# Designing a minibinder for a Biomphalaria glabrata MgsA domain protein

How can a small protein cover an oily patch of helices while also satisfying the charges around it? Nonpolar side chains gain from being buried, but polar groups pay for leaving water unless they find a partner. This site poses that problem on the MgsA AAA+ ATPase C-terminal domain-containing protein of Biomphalaria glabrata, of which the sequence may be one domain. All structures and binding outcomes here come from prediction, not measurement.

Target: MRGSDASAALYWMTRMLEGGENPLFIARRLVIFASEDIGLADPAALNLAVATHQACQFIGMPECNLNLAHCVIYLARAPKSTEVLQALQAARKCVQSHQGALPPVPLHLRNAPNKFLKNLGNDLL

Starting binder, 68 residues: MSRRRTSSLVRWFAFAFLRREARKSGGRLTPGDLSIADPAIAALVRRGELDPDAVEEELDRLRAERAR

This is the structural model for those sequences.
């Protein structure tokens, strides 16, 4: 099953590249996929995806197609979790549920929190 | 229930390719285009659960052309 998904992903990626698609567009999606669909299930996935993007910038086509293929196979086979995506969506809903637009940060908090924290530390309790 | 879904990676690459092909003739991604990628996707489109315009927007976001 995982090999089937990797083969299908490589097929469509190859069709994109043969059609002149920008390899950085592909690499950018792989970086997003590494966090969105894999997340904490395989923490190394994001590092590989970012390295792949950098390799595509340094090398370019046609040689970076191997870097892309390497990353696609890894991500297709990696265990999946949407936990990070779901947590982010929940946090956004929490923020957005505050009666319309969030109020501006009160003026006394924009500068005063740093001063307050400094004074607290200097007082030594 | 026993049907397997096409992985999101496969779907995204297929959708991106099909959109690029549609744009060569001046068009946009259509429900028919999405249906070519996978029978499960075709079912979602027919039920109104997958919107070609939403797919177009996400693909545009990934290109970051609007942010340059």
């Amino acid at each position: 099953m995982r090999g089937s998904d990797a083969s299908a992903a490589l097929y469509w990626m190859t069709r994109m590249l043969e059609g002149g698609e920008n390899p950085l567009f592909i690499a950018r999606r792989l970086v997003i996929f590494a966090s969105e669909d894999i997340g904490l299930a395989d923490p190394a996935a994001l590092n590989l995806a970012v390295a792949t993007h950098q390799a595509c910038q340094f090398i370019g086509m046609p040689e970076c197609n191997l870097n892309l293929a390497h990353c696609v196979i890894y991500l297709a086979r990696a265990p999946k979790s949407t936990e990070v995506l779901q947590a982010l969506q929940a946090a956004r809903k929490c923020v957005q549920s505050h009666q319309g637009a969030l109020p501006p940060v009160p003026l006394h908090l924009r500068n005063a929190p740093n001063k307050f924290l400094k004074n607290l530390g200097n007082d030594l309790l | 229930m026993s049907r397997r879904r096409t992985s999101s990676l496969v779907r995204w690459f297929a959708f991106a390719f099909l959109r690029r092909e549609a744009r060569k003739s001046g068009g946009r991604l259509t429900p028919g285009d999405l249906s070519i990628a996978d029978p499960a996707i075709a079912a979602l489109v027919r039920r109104g659960e997958l919107d070609p315009d939403a797919v177009e927007e996400e693909l545009d976001r990934l290109r970051a052309e609007r942010a340059r």

The binder initially lays helix 1 across target A9, W12, M16 and F33, while helix 4 reaches target E21, F25 and R28. Each round mutates the parent, meaning the best design so far.

## Round 1: A14Y/L59S/L62E

Q: How does A14Y/L59S/L62E compare with the starting design?

A: It scores below it and is dropped. Binder A14 rests against target W12, L59 grazes target F25, and L62 touches target I32. The variant cannot be placed reliably, but tyrosine may crowd the tryptophan, while serine and glutamate remove nonpolar surface from helix 4.

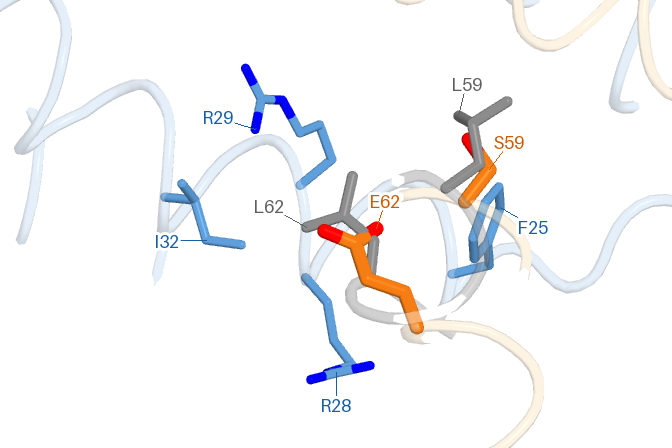
Binder L62E and L59S near target F25, R28 and I32, with old side chains gray, new ones orange and target residues blue. Throughout, dashed lines are the polar contacts of just the one model drawn; the description keeps to bonds found in a majority of the models.

## Round 2: S8E/L9V

Q: What does S8E/L9V do in helix 1?

A: The pair is predicted to be harmful, and no dependable pose emerges. Binder S8 hydrogen-bonds to target D37, which would probably repel a glutamate. Binder L9 lies against target A9 and F33, where the shorter valine may leave a gap.

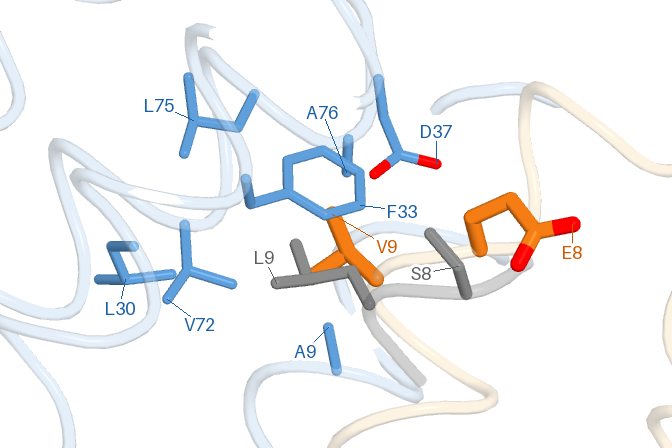
L9V and S8E beside target A9, F33 and D37.

## Round 3: L9V/V10A

Q: How do the smaller side chains of L9V/V10A fare?

A: They are inferior by the score. Binder V10 covers target D5, A8 and A9, next to the patch under binder L9. Trimming both plausibly buries less surface, although the variant's placement is too uncertain to confirm this.

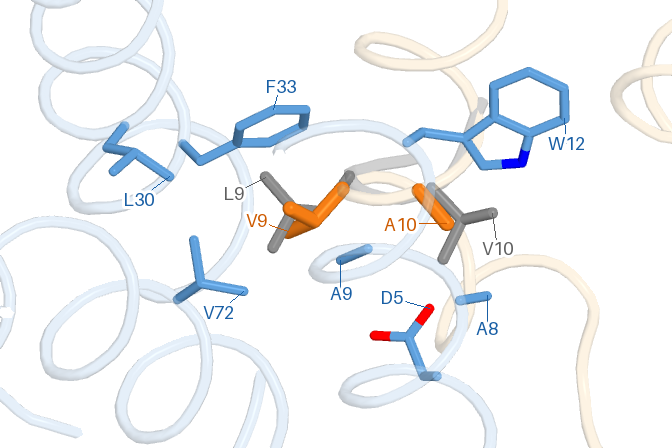
L9V and V10A with target D5, A8, A9 and F33.

## Round 4: L9K/F17G

Q: What follows from L9K/F17G?

A: The variant scores far below the parent, with its position unresolved. Lysine brings a charge to the nonpolar spot by target A9 and F33. Glycine removes the binder ring that lies on target W12, R15 and M16, and it tends to loosen helices. Either could be costly.

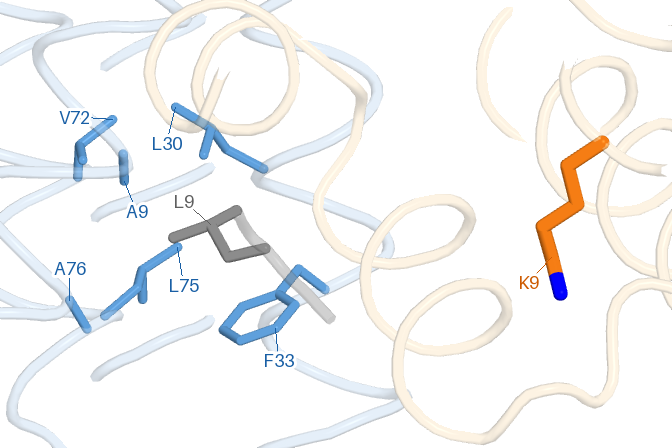
L9K near target A9, F33 and L75, with the variant laid onto the parent's pose.

## Round 5: F13Y/R61A

Q: Where does F13Y/R61A stand against the parent?

A: It scores below it. Binder F13 sits in a largely nonpolar pocket of target A9, W12, M13, M16, I26, L30 and V72, where an added hydroxyl may lack room or a partner. Binder R61 has no lasting target contact, and the variant yields no trustworthy pose to examine.

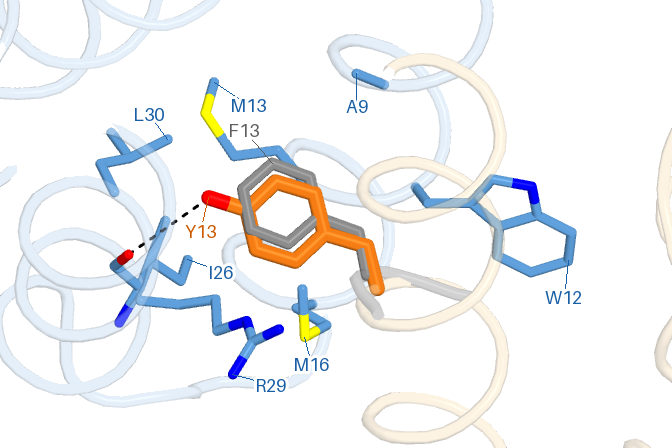
F13Y among target W12, M13, M16, I26 and L30.

## Round 6: A16V/L62R/R63K

Q: What is the effect of A16V/L62R/R63K?

A: These mutations are predicted to be harmful and leave the docking uncertain. Binder A16 touches target M16, and branched valine suits a helix less well. Arginine at binder 62 could repel target R28, while lysine may not reproduce the salt bridge from binder R63 to target E21.

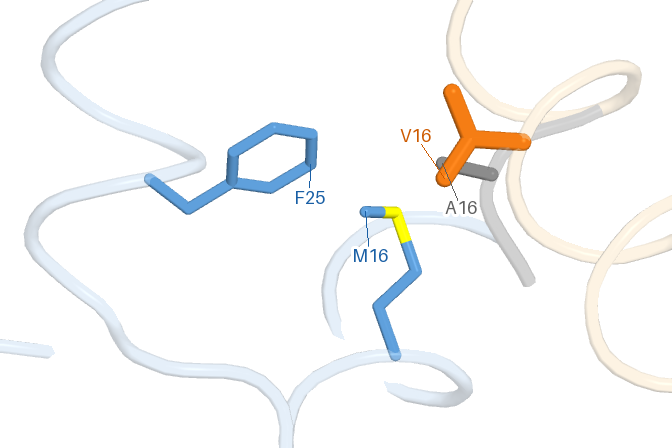
A16V beside target M16 and F25.

## Round 7: R4Q/L59K/R63L

Q: How does the redistribution of charge in R4Q/L59K/R63L play out?

A: The result is inferior by the score, without a settled pose. Binder R4 and L59 only brush target M1 and F25, respectively. The clearest chemical loss is at binder 63, where leucine cannot pair with target E21, but that mutation is not tested alone.

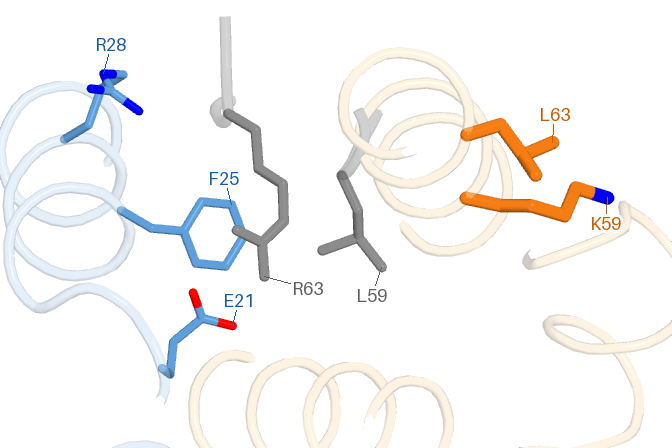
R63L and L59K near target E21, F25 and R28, with the variant superimposed on the parent's pose.

## Round 8: L9K/R19W

Q: What happens with L9K/R19W?

A: The design scores far below the parent and cannot be positioned with confidence. Binder R19 only skims target F25, whereas L9 is packed against target A9 and F33. Both lysine variants fall steeply, suggesting that this patch resists a buried charge, though the bulky tryptophan may contribute.

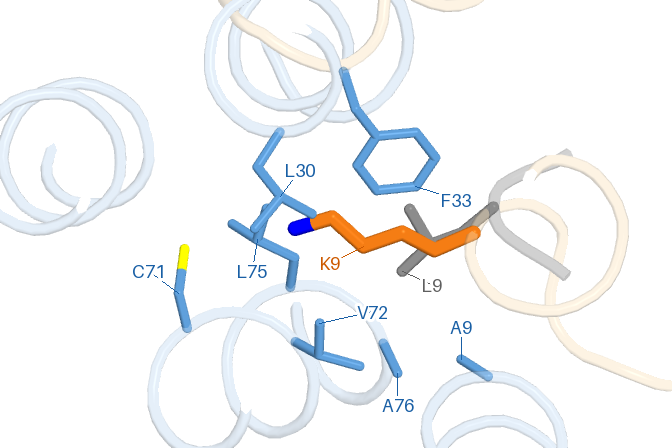
L9K by target A9, L30 and F33, with the variant overlaid on the parent's pose.

## Round 9: F13Y/A16P/L59Y

Q: How does the binder respond to F13Y/A16P/L59Y?

A: The set is predicted to be harmful. Besides the hydroxyl in the pocket, it puts proline beside target M16, removing a backbone hydrogen bond within helix 1. Binder 59 gains bulk near target F25. With no reliable pose, these effects cannot be separated.

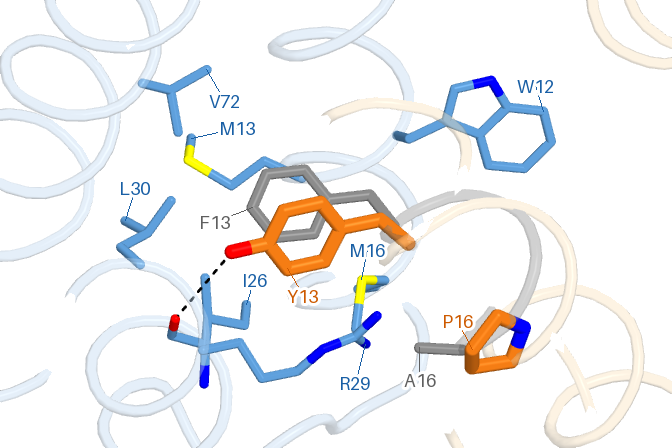
F13Y and A16P with target W12, M13, M16 and I26.

## Round 10: A16V/L59R/R63H

Q: What does A16V/L59R/R63H bring?

A: It scores below the parent, and its placement is unclear. Histidine is shorter than binder R63 and usually neutral, so it is a doubtful partner for target E21. Valine may again fit poorly by target M16, and binder 59 gains a charge near target F25.

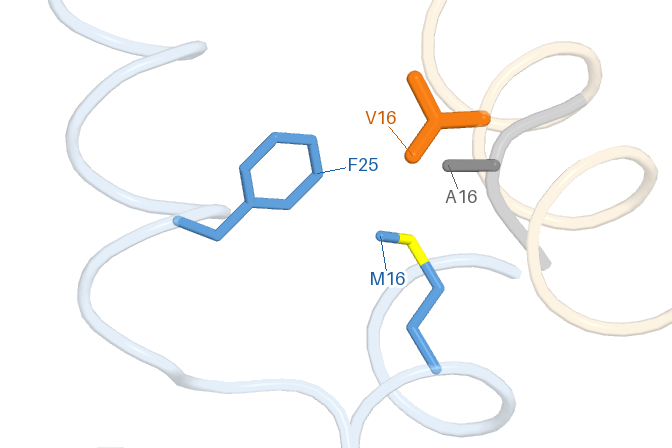
A16V next to target M16 and F25.

## Round 11: S7T/F13Y

Q: How do the small additions in S7T/F13Y compare?

A: They are inferior by the score and give no convincing pose. Binder S7, in a loop, hardly reaches target D5, and threonine keeps its hydroxyl. That makes the tyrosine in the nonpolar pocket the likelier cause.

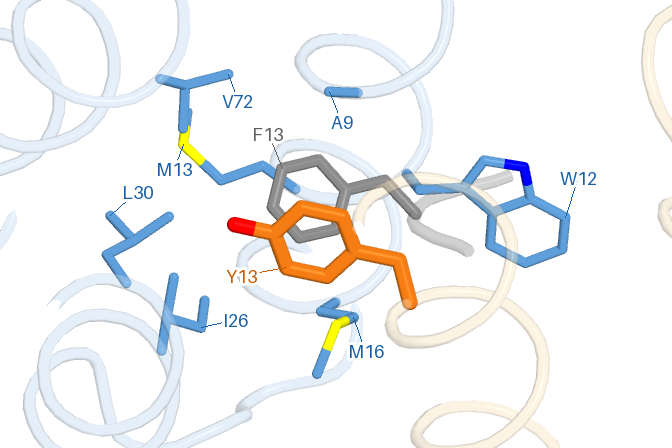
F13Y surrounded by target A9, W12, M16 and V72.

## Round 12: V10F/W12I/K24L

Q: What comes of V10F/W12I/K24L?

A: The trio is predicted to be harmful, with no clear docking. Phenylalanine may be too large for the place binder V10 fills by target A8 and A9. Isoleucine lacks the broad ring that binder W12 lays on target R29. Binder K24 makes only glancing contact with target G19.

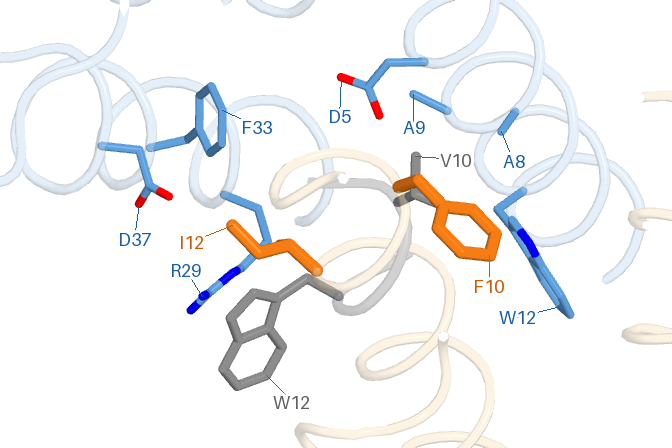
V10F and W12I near target A8, A9, R29 and F33.

## Round 13: F13Y/L62Y

Q: How do the two tyrosines of F13Y/L62Y fare?

A: The variant scores below the parent, still the starting design, and its pose is uncertain. Binder 62 gains bulk beside target I32. F13Y has now lost in four different combinations, which suggests that the pocket disfavors the hydroxyl.

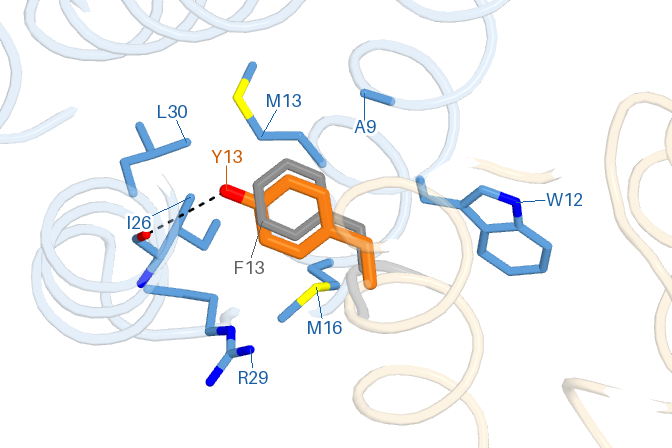
F13Y with target M13, M16, I26 and L30.

## Round 14: F13M/E49D

Q: What does F13M/E49D change?

A: It scores far above the parent and replaces it. Binder M13 keeps contact with target A9, W12, M13, M16 and V72 but gives up I26 and L30. Binder W12 now reaches target M16 as binder A16 loses its packing there, and binder L44 meets target W12.

A flexible, nonpolar methionine may let the helix seat better than either aromatic ring does. Binder 49, in a loop, has no persistent target contact before or after, so F13M is the likelier contributor, though it is not isolated.

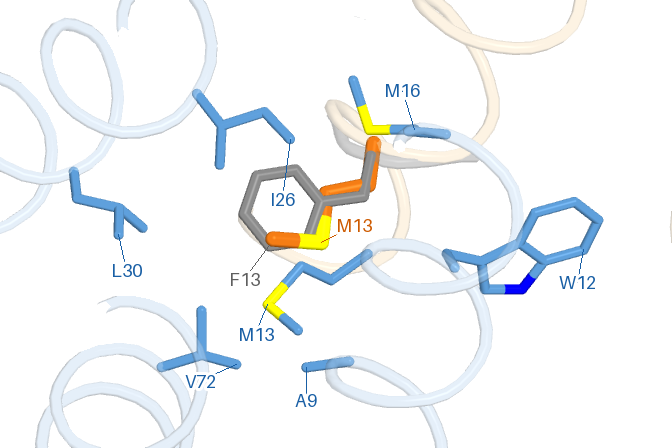
F13M among target A9, W12, M13, M16 and V72.

## Round 15: T6Y/S8R/R47D

Q: How does T6Y/S8R/R47D compare with the new parent?

A: It is superior by the score, and all three mutations are carried forward. Binder 6 and 47 previously had no stable target contact. Now binder Y6 lies against target R2, D5 and A8 and hydrogen-bonds to the backbone of target G3, while binder D47, in helix 3, pairs with target R2.

Binder R8 replaces serine's hydrogen bond to target D37 with salt bridges to both E36 and D37. Matching the charges around the patch probably helps, but the three mutations share the credit.

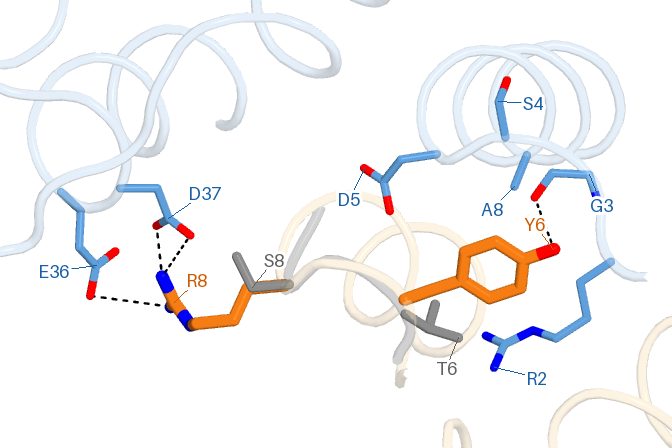
S8R and T6Y with target R2, G3, D5, E36 and D37.

## Round 16: A16Q/E21L/V45I

Q: What is the outcome for A16Q/E21L/V45I?

A: It is predicted to be harmful, so the parent stays. Binder Q16 packs against target F25, which alanine only grazed. Binder 21 loses a faint touch on target G19, binder R20 stops packing against target G20, and binder 45 remains out of steady contact. These small changes do not clearly explain the drop.

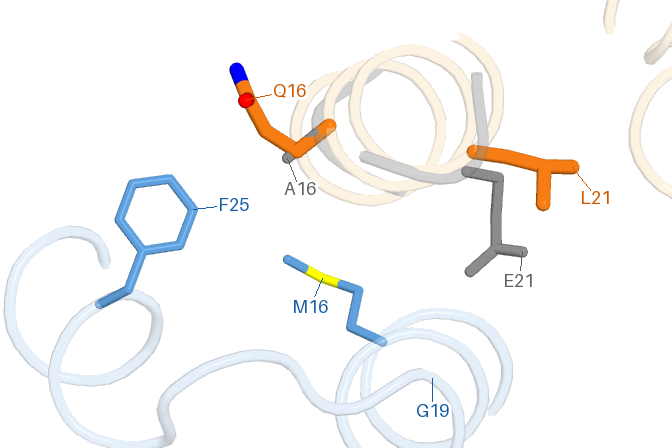
A16Q and E21L near target M16, G19 and F25.

## Round 17: R4H/E21S/L44V

Q: Where does R4H/E21S/L44V land?

A: It scores far below the parent and is set aside. Binder 4 loses its backbone hydrogen bond to target R2, binder 21 no longer brushes target G19, and the shorter V44 leaves target W12. Binder D38 and A40 also let go of target R15 and Y11, suggesting that helix 3 loosens. Binder L9 gains target L75, but binder R5 approaches the like charge of target R2.

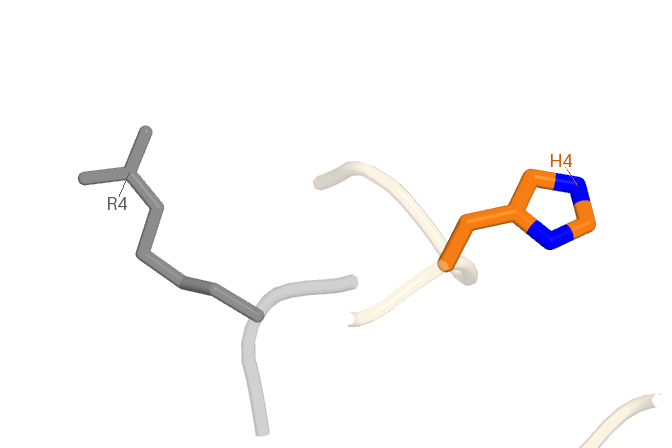
R4H, with the old binder laid onto the new pose and no target residue close enough to draw.

## Round 18: L34I/I41L

Q: What does exchanging isomers in L34I/I41L do?

A: The variant is far inferior by the score. Binder 41 loses its contact with target W12, and the pose shifts, separating binder Y6 from target D5 and binder W12 from target M16. Binder R20 also loses its hydrogen bond to target G19. Branching may matter at binder 41, although L34I, away from the interface in helix 2, could disturb the fold.

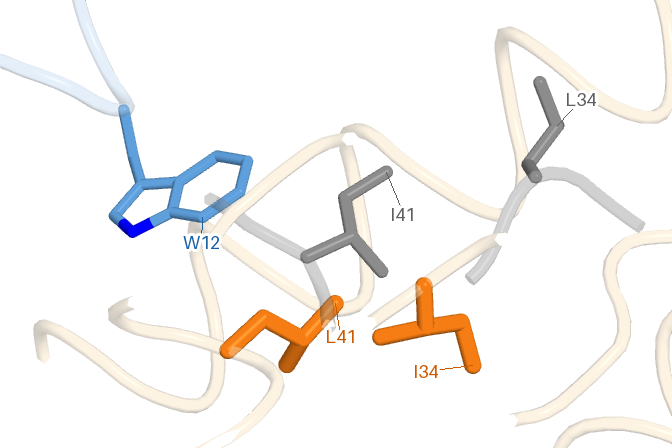
I41L and L34I, shown with target W12.

## Round 19: Y6V/F17Y

Q: How does Y6V/F17Y perform?

A: It scores far below the parent and is not kept. Binder V6 retains none of tyrosine's contacts with target R2, G3, D5 and A8. Binder Y17 still lies on target W12, R15 and M16 and adds a hydrogen bond to R15, so Y6V looks the likelier cause. Binder R66 also moves near the like-charged target R29.

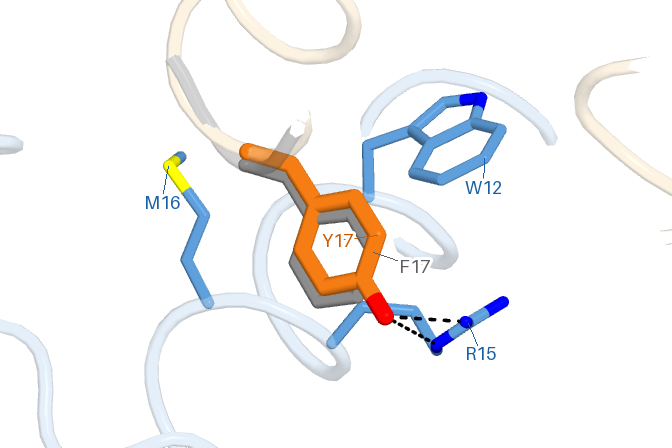
F17Y against target W12, R15 and M16.

## The resulting design

The best design comes from round 15 and carries T6Y/S8R/F13M/R47D/E49D. It scores far above the start, with a confidently predicted interface.

Final binder: MSRRRYSRLVRWMAFAFLRREARKSGGRLTPGDLSIADPAIAALVRDGDLDPDAVEEELDRLRAERAR

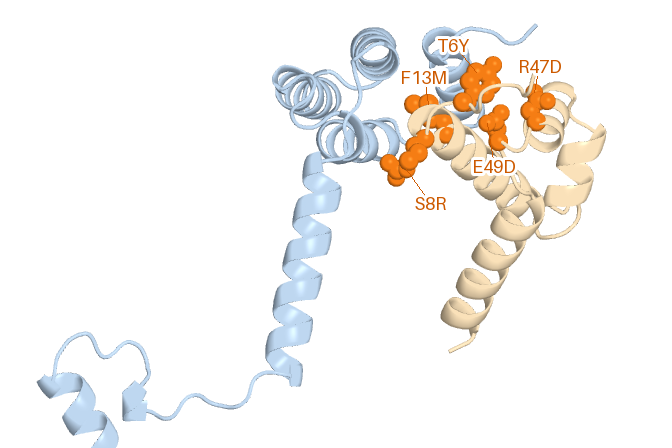
The final complex, with the target pale blue, the binder pale orange and side chains that differ from the start as orange spheres.

## What this target wants from a binder

The predictions favor a nonpolar face on helix 1: leucine at binder 9 against target F33, valine at 10 over target A8 and A9, tryptophan at 12 along target R29, and flexible methionine at 13 in the pocket. Binder A14 and F17, together with A40, I41 and L44 from helix 3, surround target W12.

Around that core, they favor tyrosine at binder 6 and complementary charges. Binder R8 pairs with target E36 and D37, binder R20 with target E21, binder D38 with target R15, and binder D47 and D49 with target R2.

They disfavor charge or a shorter side chain at binder 9, tyrosine at 13, loss of the rings at 6 or 17, and even conservative swaps at 41 and 44. Because every mutation is tested alongside others, these preferences remain inferences.